# Substitutions in a minibinder against a DUF4431 domain

A phenylalanine on one of the target's strands marked the heart of the binding site, with leucines nearby and histidine-bearing loops alongside. The target was a DUF4431 domain-containing protein from Alphaproteobacteria, and the binder was a helical miniprotein of 89 residues. All structures and outcomes here were computed, and none was tested by experiment.

Target sequence: MLSGGLTIQAFPGPPNYEGVAHGDVEERVFILALPKAMCADDGLFIDATTGFDRVQVSAADDEVAGALVSAVGRRVALEGTAFGAHTAHHHAPLLLLADKVSVLD

Starting binder sequence: SEPFSIANASKEFYESLLKKVDDEQLKKALEYFIGDDEELIEKFEEKLEEIEDEEEYEELEEKLQEHAKIFVIFQLNEFLQFLEEFKKQ

Computed backbone of the complex, before any changes:
Amino acid sequence: MLSGGLTIQAFPGPPNYEGVAHGDVEERVFILALPKAMCADDGLFIDATTGFDRVQVSAADDEVAGALVSAVGRRVALEGTAFGAHTAHHHAPLLLLADKVSVLD
Amino acid sequence: SEPFSIANASKEFYESLLKKVDDEQLKKALEYFIGDDEELIEKFEEKLEEIEDEEEYEELEEKLQEHAKIFVIFQLNEFLQFLEEFKKQ
């Protein structure tokens, strides 16, 4: 479970991930801003020496996708499966496929 | 074998779409997603080739399978977002 402020942020997207000036579309991604940096180890792509305070979030299903959209700008707690970044298209050190969203006060 | 099956199924899905499209930007986007799956398969091969111990090999294979399941969903969500934005052009 990870908690923090949920935003949508824009990055260069397909087809080249180089920028809108290169004819790419803008990729909008959910970013969870953690109140305190943490470490994680997925045994594959991120180890406990990597500190991070931002997590890229996607939805496990349409219901969660709707909940994420509704929760933008709010503090949330997210549950799901995480993995370390391993492509140039990953925009945070840790990524989370969220399967549960809880809005916090 | 199962992590490779999942990653290859994802790759084949995008390849099947690539055969049906004429738009140059859409083709390039599909080629990127295919390339991501190809890169993942290569990373799986590299990680498994270093393991001689049977138990370690099986443990890593299971971790890679779980990752493949999550990664392909994450990737599909990115592709669907691209399609939504592409259609507005």

That phenylalanine was target F83, which the binder's third helix covered with H67, I70 and F74. The second helix met the target's loops, including P15, Y17, F45 and H89. Each candidate was built on the incumbent, the best design up to that point, and compared with it.

## D36Y/L60A

The predicted consequence of D36Y/L60A was much weaker binding. Binder D36, on helix 2, had hydrogen-bonded to target H89. The tyrosine lay against target Y17, T87 and H89 without that bond. On helix 3, L60 had only grazed target L44, and alanine made no steady contact. Losing a polar partner for the histidine may have been costly, though the two substitutions were not separated. The starting design remained the incumbent.

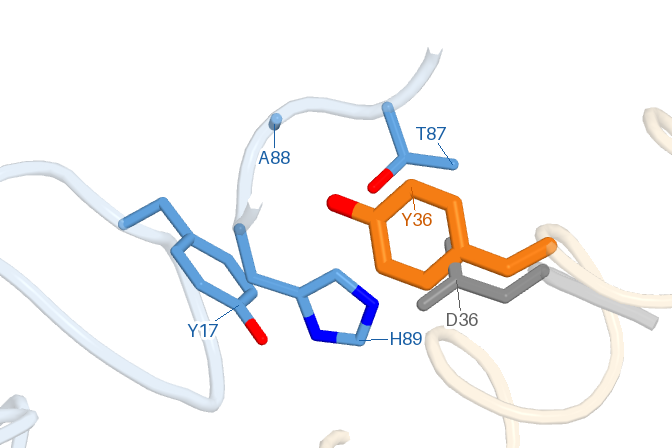
D36Y beside target Y17, T87, A88 and H89, with the old side chain in gray, the new one in orange and target residues in blue. Each close-up shows one of several predicted models, with close polar atoms joined by dashes; the discussion ignores those that don't recur across predictions.

## F74W/Q81W

Compared with the incumbent, the F74W/Q81W candidate showed about the same predicted affinity. Binder F74 rested on target Q56, V57, S58, F83, L95 and L97, and tryptophan kept these contacts while reaching L96. Further along helix 3, Q81 had hydrogen-bonded to the backbone of target R28, whereas W81 spread over target V25 through R28 without that bond. The larger rings apparently fitted but brought no net benefit, and neither was kept.

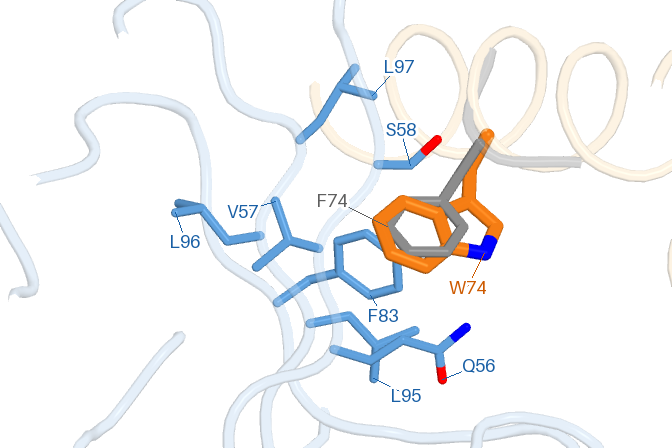
F74W with target Q56, V57, S58, F83 and L95 to L97.

## L64F/F74V

Next came L64F/F74V, which hurt predicted binding. Binder L64 had leaned on target L44, which the phenylalanine only brushed. V74 retained target S58, F83 and L97 but no longer reached Q56, V57 or L95. Both positions thus gave up nonpolar contact, a plausible cause of the decline, and the pair was dropped.

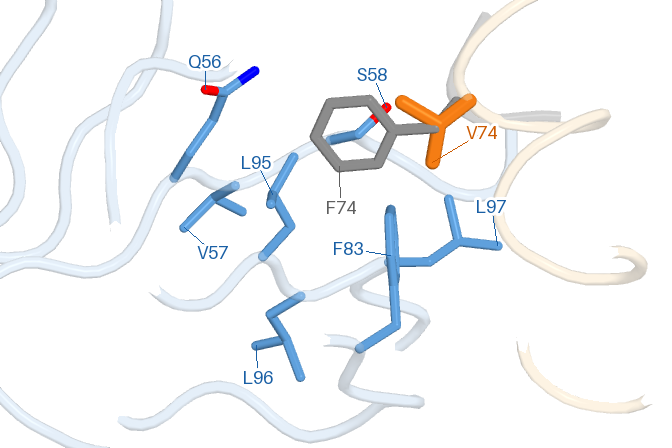
F74V with target Q56, V57, S58, F83 and L95 to L97.

## A7I/L64M

The consequence of A7I/L64M was stronger predicted binding. Binder position 7, on helix 1, had no steady target contact as either residue. M64 sat against target L44, as leucine had. Elsewhere, binder L40 gained contact with target F45 and H86, and binder K43 with F45. A flexible methionine may have let the helices settle against this loop, or I7 may have acted within the binder's fold. Similar F45 contacts had appeared in rejected candidates, however, so the cause stayed uncertain. This candidate became the incumbent.

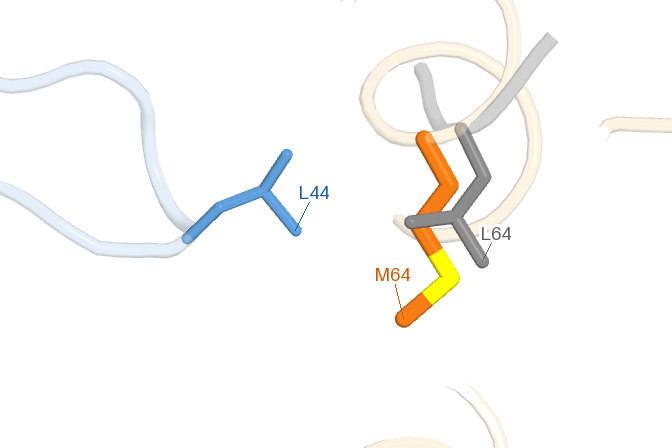
L64M next to target L44.

## E78K/F82D

Relative to the incumbent, E78K/F82D showed a loss of predicted affinity. Binder E78, on helix 3, had hydrogen-bonded to target Y17 while sitting near the like charge of target E27. Lysine formed a salt bridge with E27 but gave up the bond. Binder F82 had covered target P14 and V25, and aspartate held neither. Binder K28 and F33 also lost target P15 and P14, respectively. Uncovering this nonpolar patch probably outweighed any benefit from the charge pair. Neither substitution was retained.

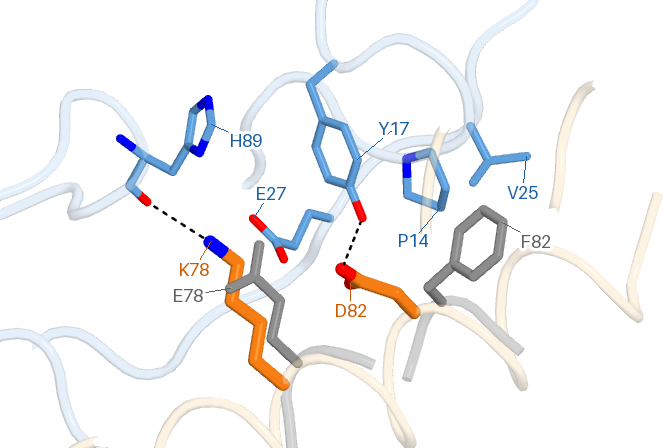
E78K/F82D with target P14, Y17, V25, E27 and H89.

## K47W/F74N

Turning to K47W/F74N, predicted binding suffered badly. No reliable bound arrangement emerged, so the new contacts were unknown. Binder K47, on helix 2, had lain along target L44 and F45 and hydrogen-bonded to the L44 backbone. Tryptophan could hardly reproduce that geometry, and a small polar asparagine seemed a poor replacement for F74 over target F83 and L95. The incumbent stood.

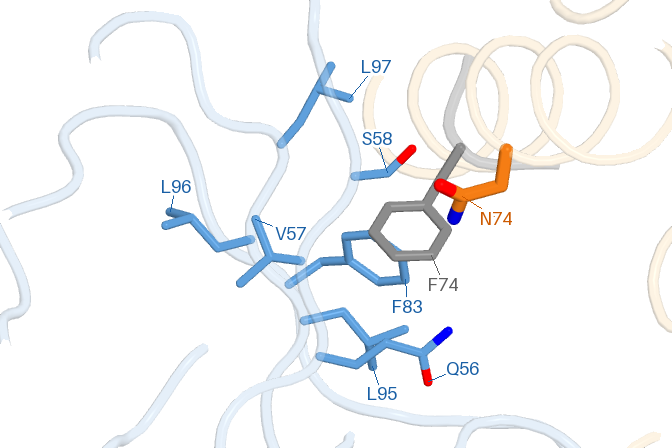
F74N, laid onto the earlier design's pose, with target Q56, V57, S58, F83 and L95 to L97.

## E39S/H67L

The modelled consequence of E39S/H67L was greatly weakened binding. Binder E39, on helix 2, had skimmed target H86 and T87, and serine made no steady contact. Binder H67 had touched target L44, F45, F83 and H86, with a hydrogen bond to H86, while leucine kept only L44. Binder K43 also lost its bond to the H86 backbone. A purely nonpolar side chain may have been ill suited to this partly polar spot, though E39S could have contributed. The candidate was discarded.

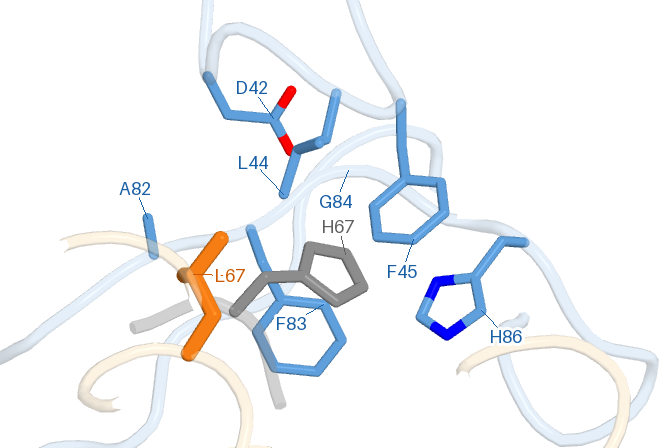
H67L with target D42, L44, F45, A82, F83, G84 and H86.

## Y32V/H67N

Against the incumbent, the binder carrying Y32V/H67N showed a gain in predicted affinity. On helix 2, Y32 had contacted target Y17 and H89, whereas valine nestled against P15 and Y17. N67 touched only target L44, just as leucine had, so the histidine's wider contacts were evidently dispensable in this combination. Binder D36 gained target T87, and binder I70 gained target A82. Smaller side chains may have allowed a closer fit, with asparagine preserving polarity at 67, but neither could be credited alone. Both were carried forward in the new incumbent.

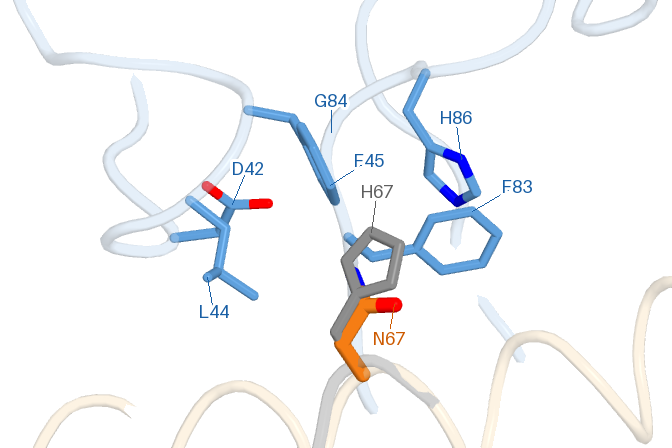
H67N with target D42, L44, F45, F83, G84 and H86.

## K28F/A29K

The next pair, K28F/A29K, sharply hurt predicted binding, and the model could not place the binder with confidence. On helix 2, K28 had rested on target P15, and A29 had lightly touched target P14 and P15. A rigid ring and a long charged chain may have crowded these prolines. Neither was adopted.

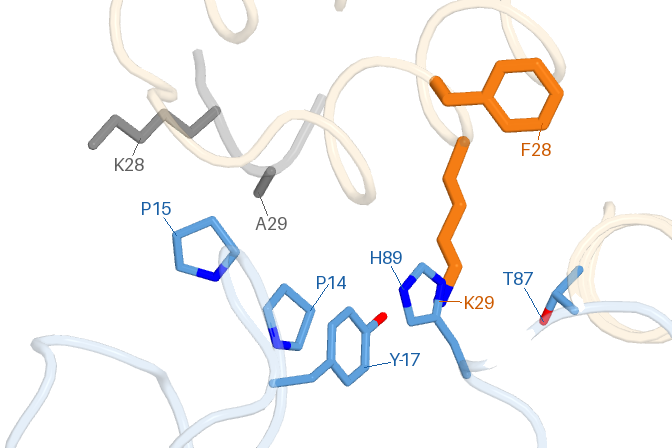
K28F/A29K, laid onto the earlier design's pose, with target P14, P15, Y17, T87 and H89.

## K43L/N67I

The predicted consequence of K43L/N67I was far weaker binding. Binder K43 had contacted target F45 and hydrogen-bonded to the backbone of target H86. Leucine touched both but could not make the bond. I67 added target F83 to its L44 contact, while binder K47 lost target F45 and its bond to the L44 backbone. The extra nonpolar contact apparently could not replace the lysines' hold on the loops. The incumbent was unchanged.

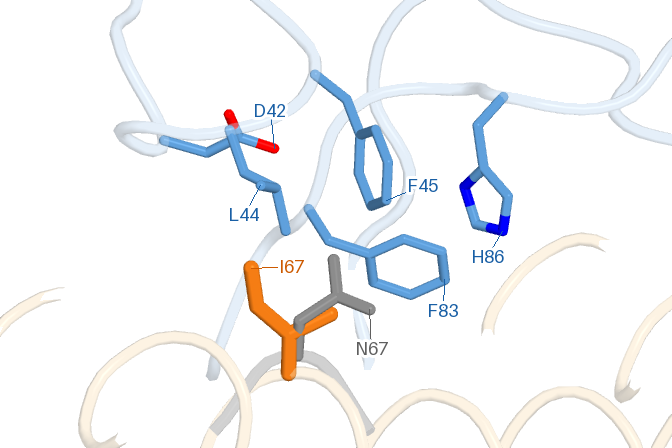
N67I with target D42, L44, F45, F83 and H86.

## N67I/I73Q

Compared with the incumbent, N67I/I73Q showed a large loss of predicted affinity and yielded no trustworthy complex. Binder N67 had touched target L44, and binder I73, also on helix 3, had lain against target L97. Glutamine was presumably a poorer partner for that leucine, but N67I was equally suspect. The pair was rejected.

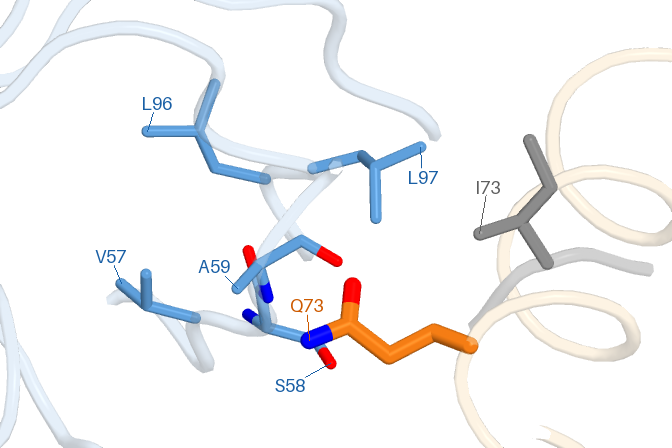
I73Q, laid onto the earlier design's pose, with target V57, S58, A59, L96 and L97.

## Q25K/N67I

As for Q25K/N67I, it severely hurt predicted binding and left the binder's placement unresolved. Binder Q25, on helix 2, had touched target P15 and hydrogen-bonded to the backbone of target G23, an arrangement lysine might not have matched. N67I had now accompanied large losses with three different partners, which suggested a fault of its own, although it was never tried alone. The incumbent stayed.

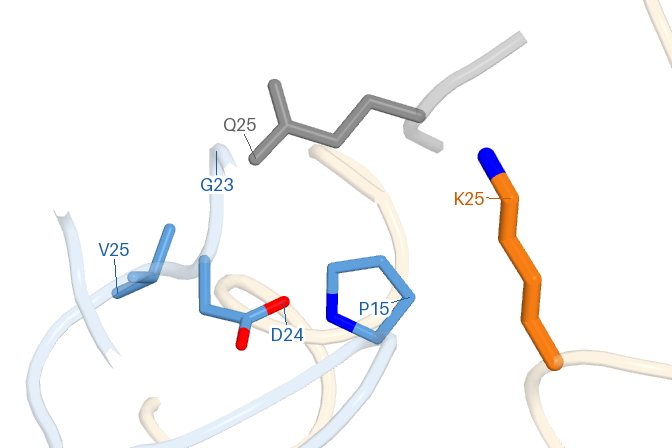
Q25K, laid onto the earlier design's pose, with target P15, G23, D24 and V25.

## L40V/Q81W

The computed consequence of L40V/Q81W was much weaker binding. Binder L40 had spanned target F45 and H86, and the shorter valine reached only H86. W81 touched target R28 without the backbone bond or the broader contact it had made earlier. Since Q81W had been tolerated alongside F74W, the loss of F45 was a plausible cause, though the background had also changed. Neither substitution was kept.

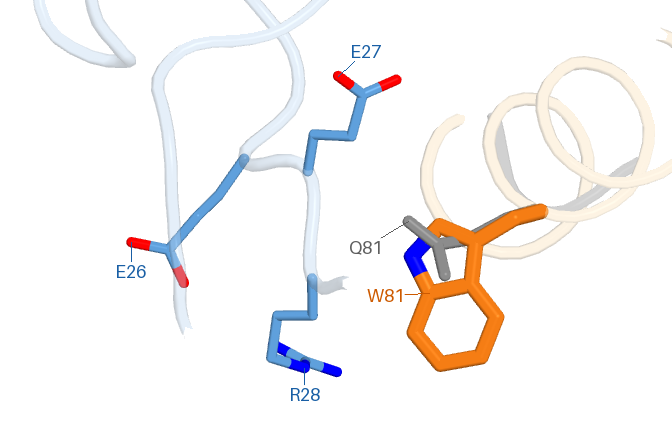
Q81W with target E26, E27 and R28.

## Q65L/F74I

Relative to the incumbent, Q65L/F74I showed essentially no change in predicted affinity. Binder position 65, on helix 3, had no steady target contact before or after. I74 lost target Q56 and V57, kept S58, F83 and L95, and picked up L97. Unlike valine, it still reached L95, suggesting that sufficient nonpolar bulk mattered more here than an aromatic ring. The incumbent was retained.

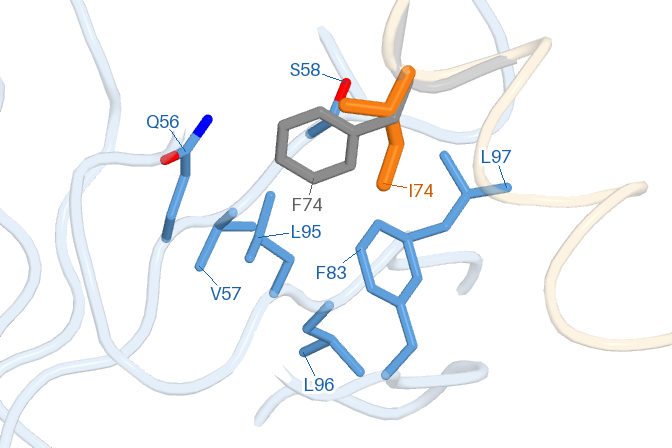
F74I with target Q56, V57, S58, F83 and L95 to L97.

## Q81N/F82Y

Then came Q81N/F82Y, which hurt predicted binding considerably. The shorter binder N81 lost both the contact with target R28 and the bond to its backbone. Y82 still covered target P14 and V25. Leaving R28 with neither a bond nor tryptophan's packing may explain the drop, though a hydroxyl on the nonpolar patch could also have cost something. The pair was set aside.

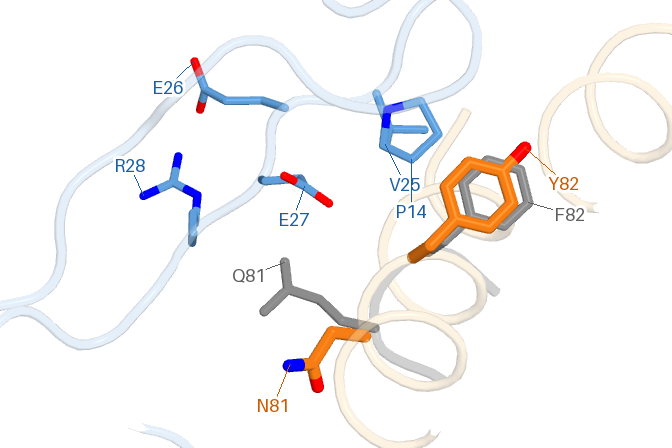
Q81N/F82Y with target P14, V25, E26, E27 and R28.

## L40K/F82W

The predicted consequence of L40K/F82W was greatly weakened binding, with no dependable docking. Lysine introduced a charge where binder L40 had met target F45 and H86. Tryptophan added bulk where binder F82 had fitted over target P14 and V25. Either might have disrupted the interface, and neither was carried forward.

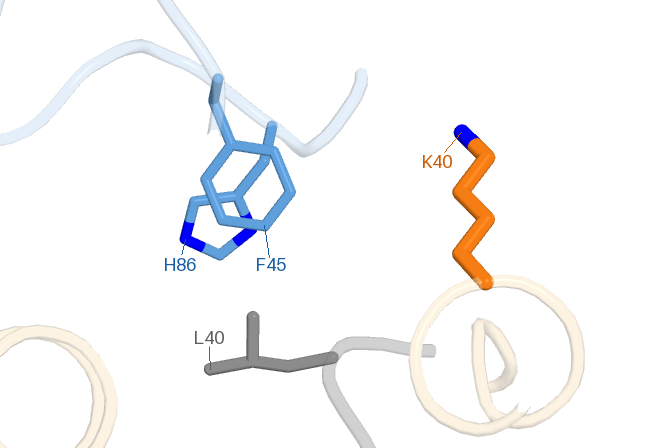
L40K, laid onto the earlier design's pose, with target F45 and H86.

## The resulting design

The best design overall carried A7I/Y32V/L64M/H67N. Its predicted binding was far better than that of the start, and its interface was modelled with confidence.

Final binder sequence: SEPFSIINASKEFYESLLKKVDDEQLKKALEVFIGDDEELIEKFEEKLEEIEDEEEYEELEEKMQENAKIFVIFQLNEFLQFLEEFKKQ

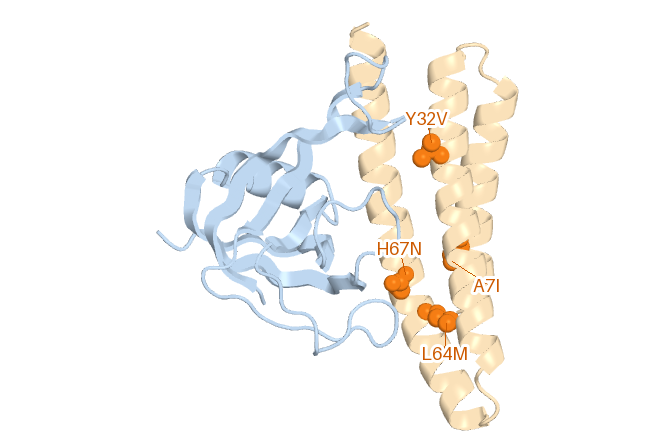
The whole final complex, with the target in pale blue, the binder in pale orange and side chains that differ from the start as orange spheres.

## What the target wanted from a binder

Because substitutions came in pairs, these preferences were inferences. The predictions favored a nonpolar center on helix 3, with binder I70, F71, I73 and F74 covering the surface around target F83, L95 and L97. Position 74 tolerated phenylalanine, tryptophan or isoleucine, while candidates with valine or asparagine fared worse. Binder F82 suited target P14 and V25, and every replacement tried there accompanied a loss.

Around target L44, F45 and H86, the predictions favored leucine at binder position 40, methionine at 64 and a small polar asparagine at 67, where leucine and isoleucine were best avoided. Near the target's prolines, they favored compact V32 and the original K28 and A29.

They also favored keeping the polar rim: binder Q25, K43, K47 and Q81 bonded to the target's backbone, and binder D36, N77 and E78 to target H89, S58 and Y17, respectively. No candidate that traded one of these bonds for extra bulk or a salt bridge improved predicted binding.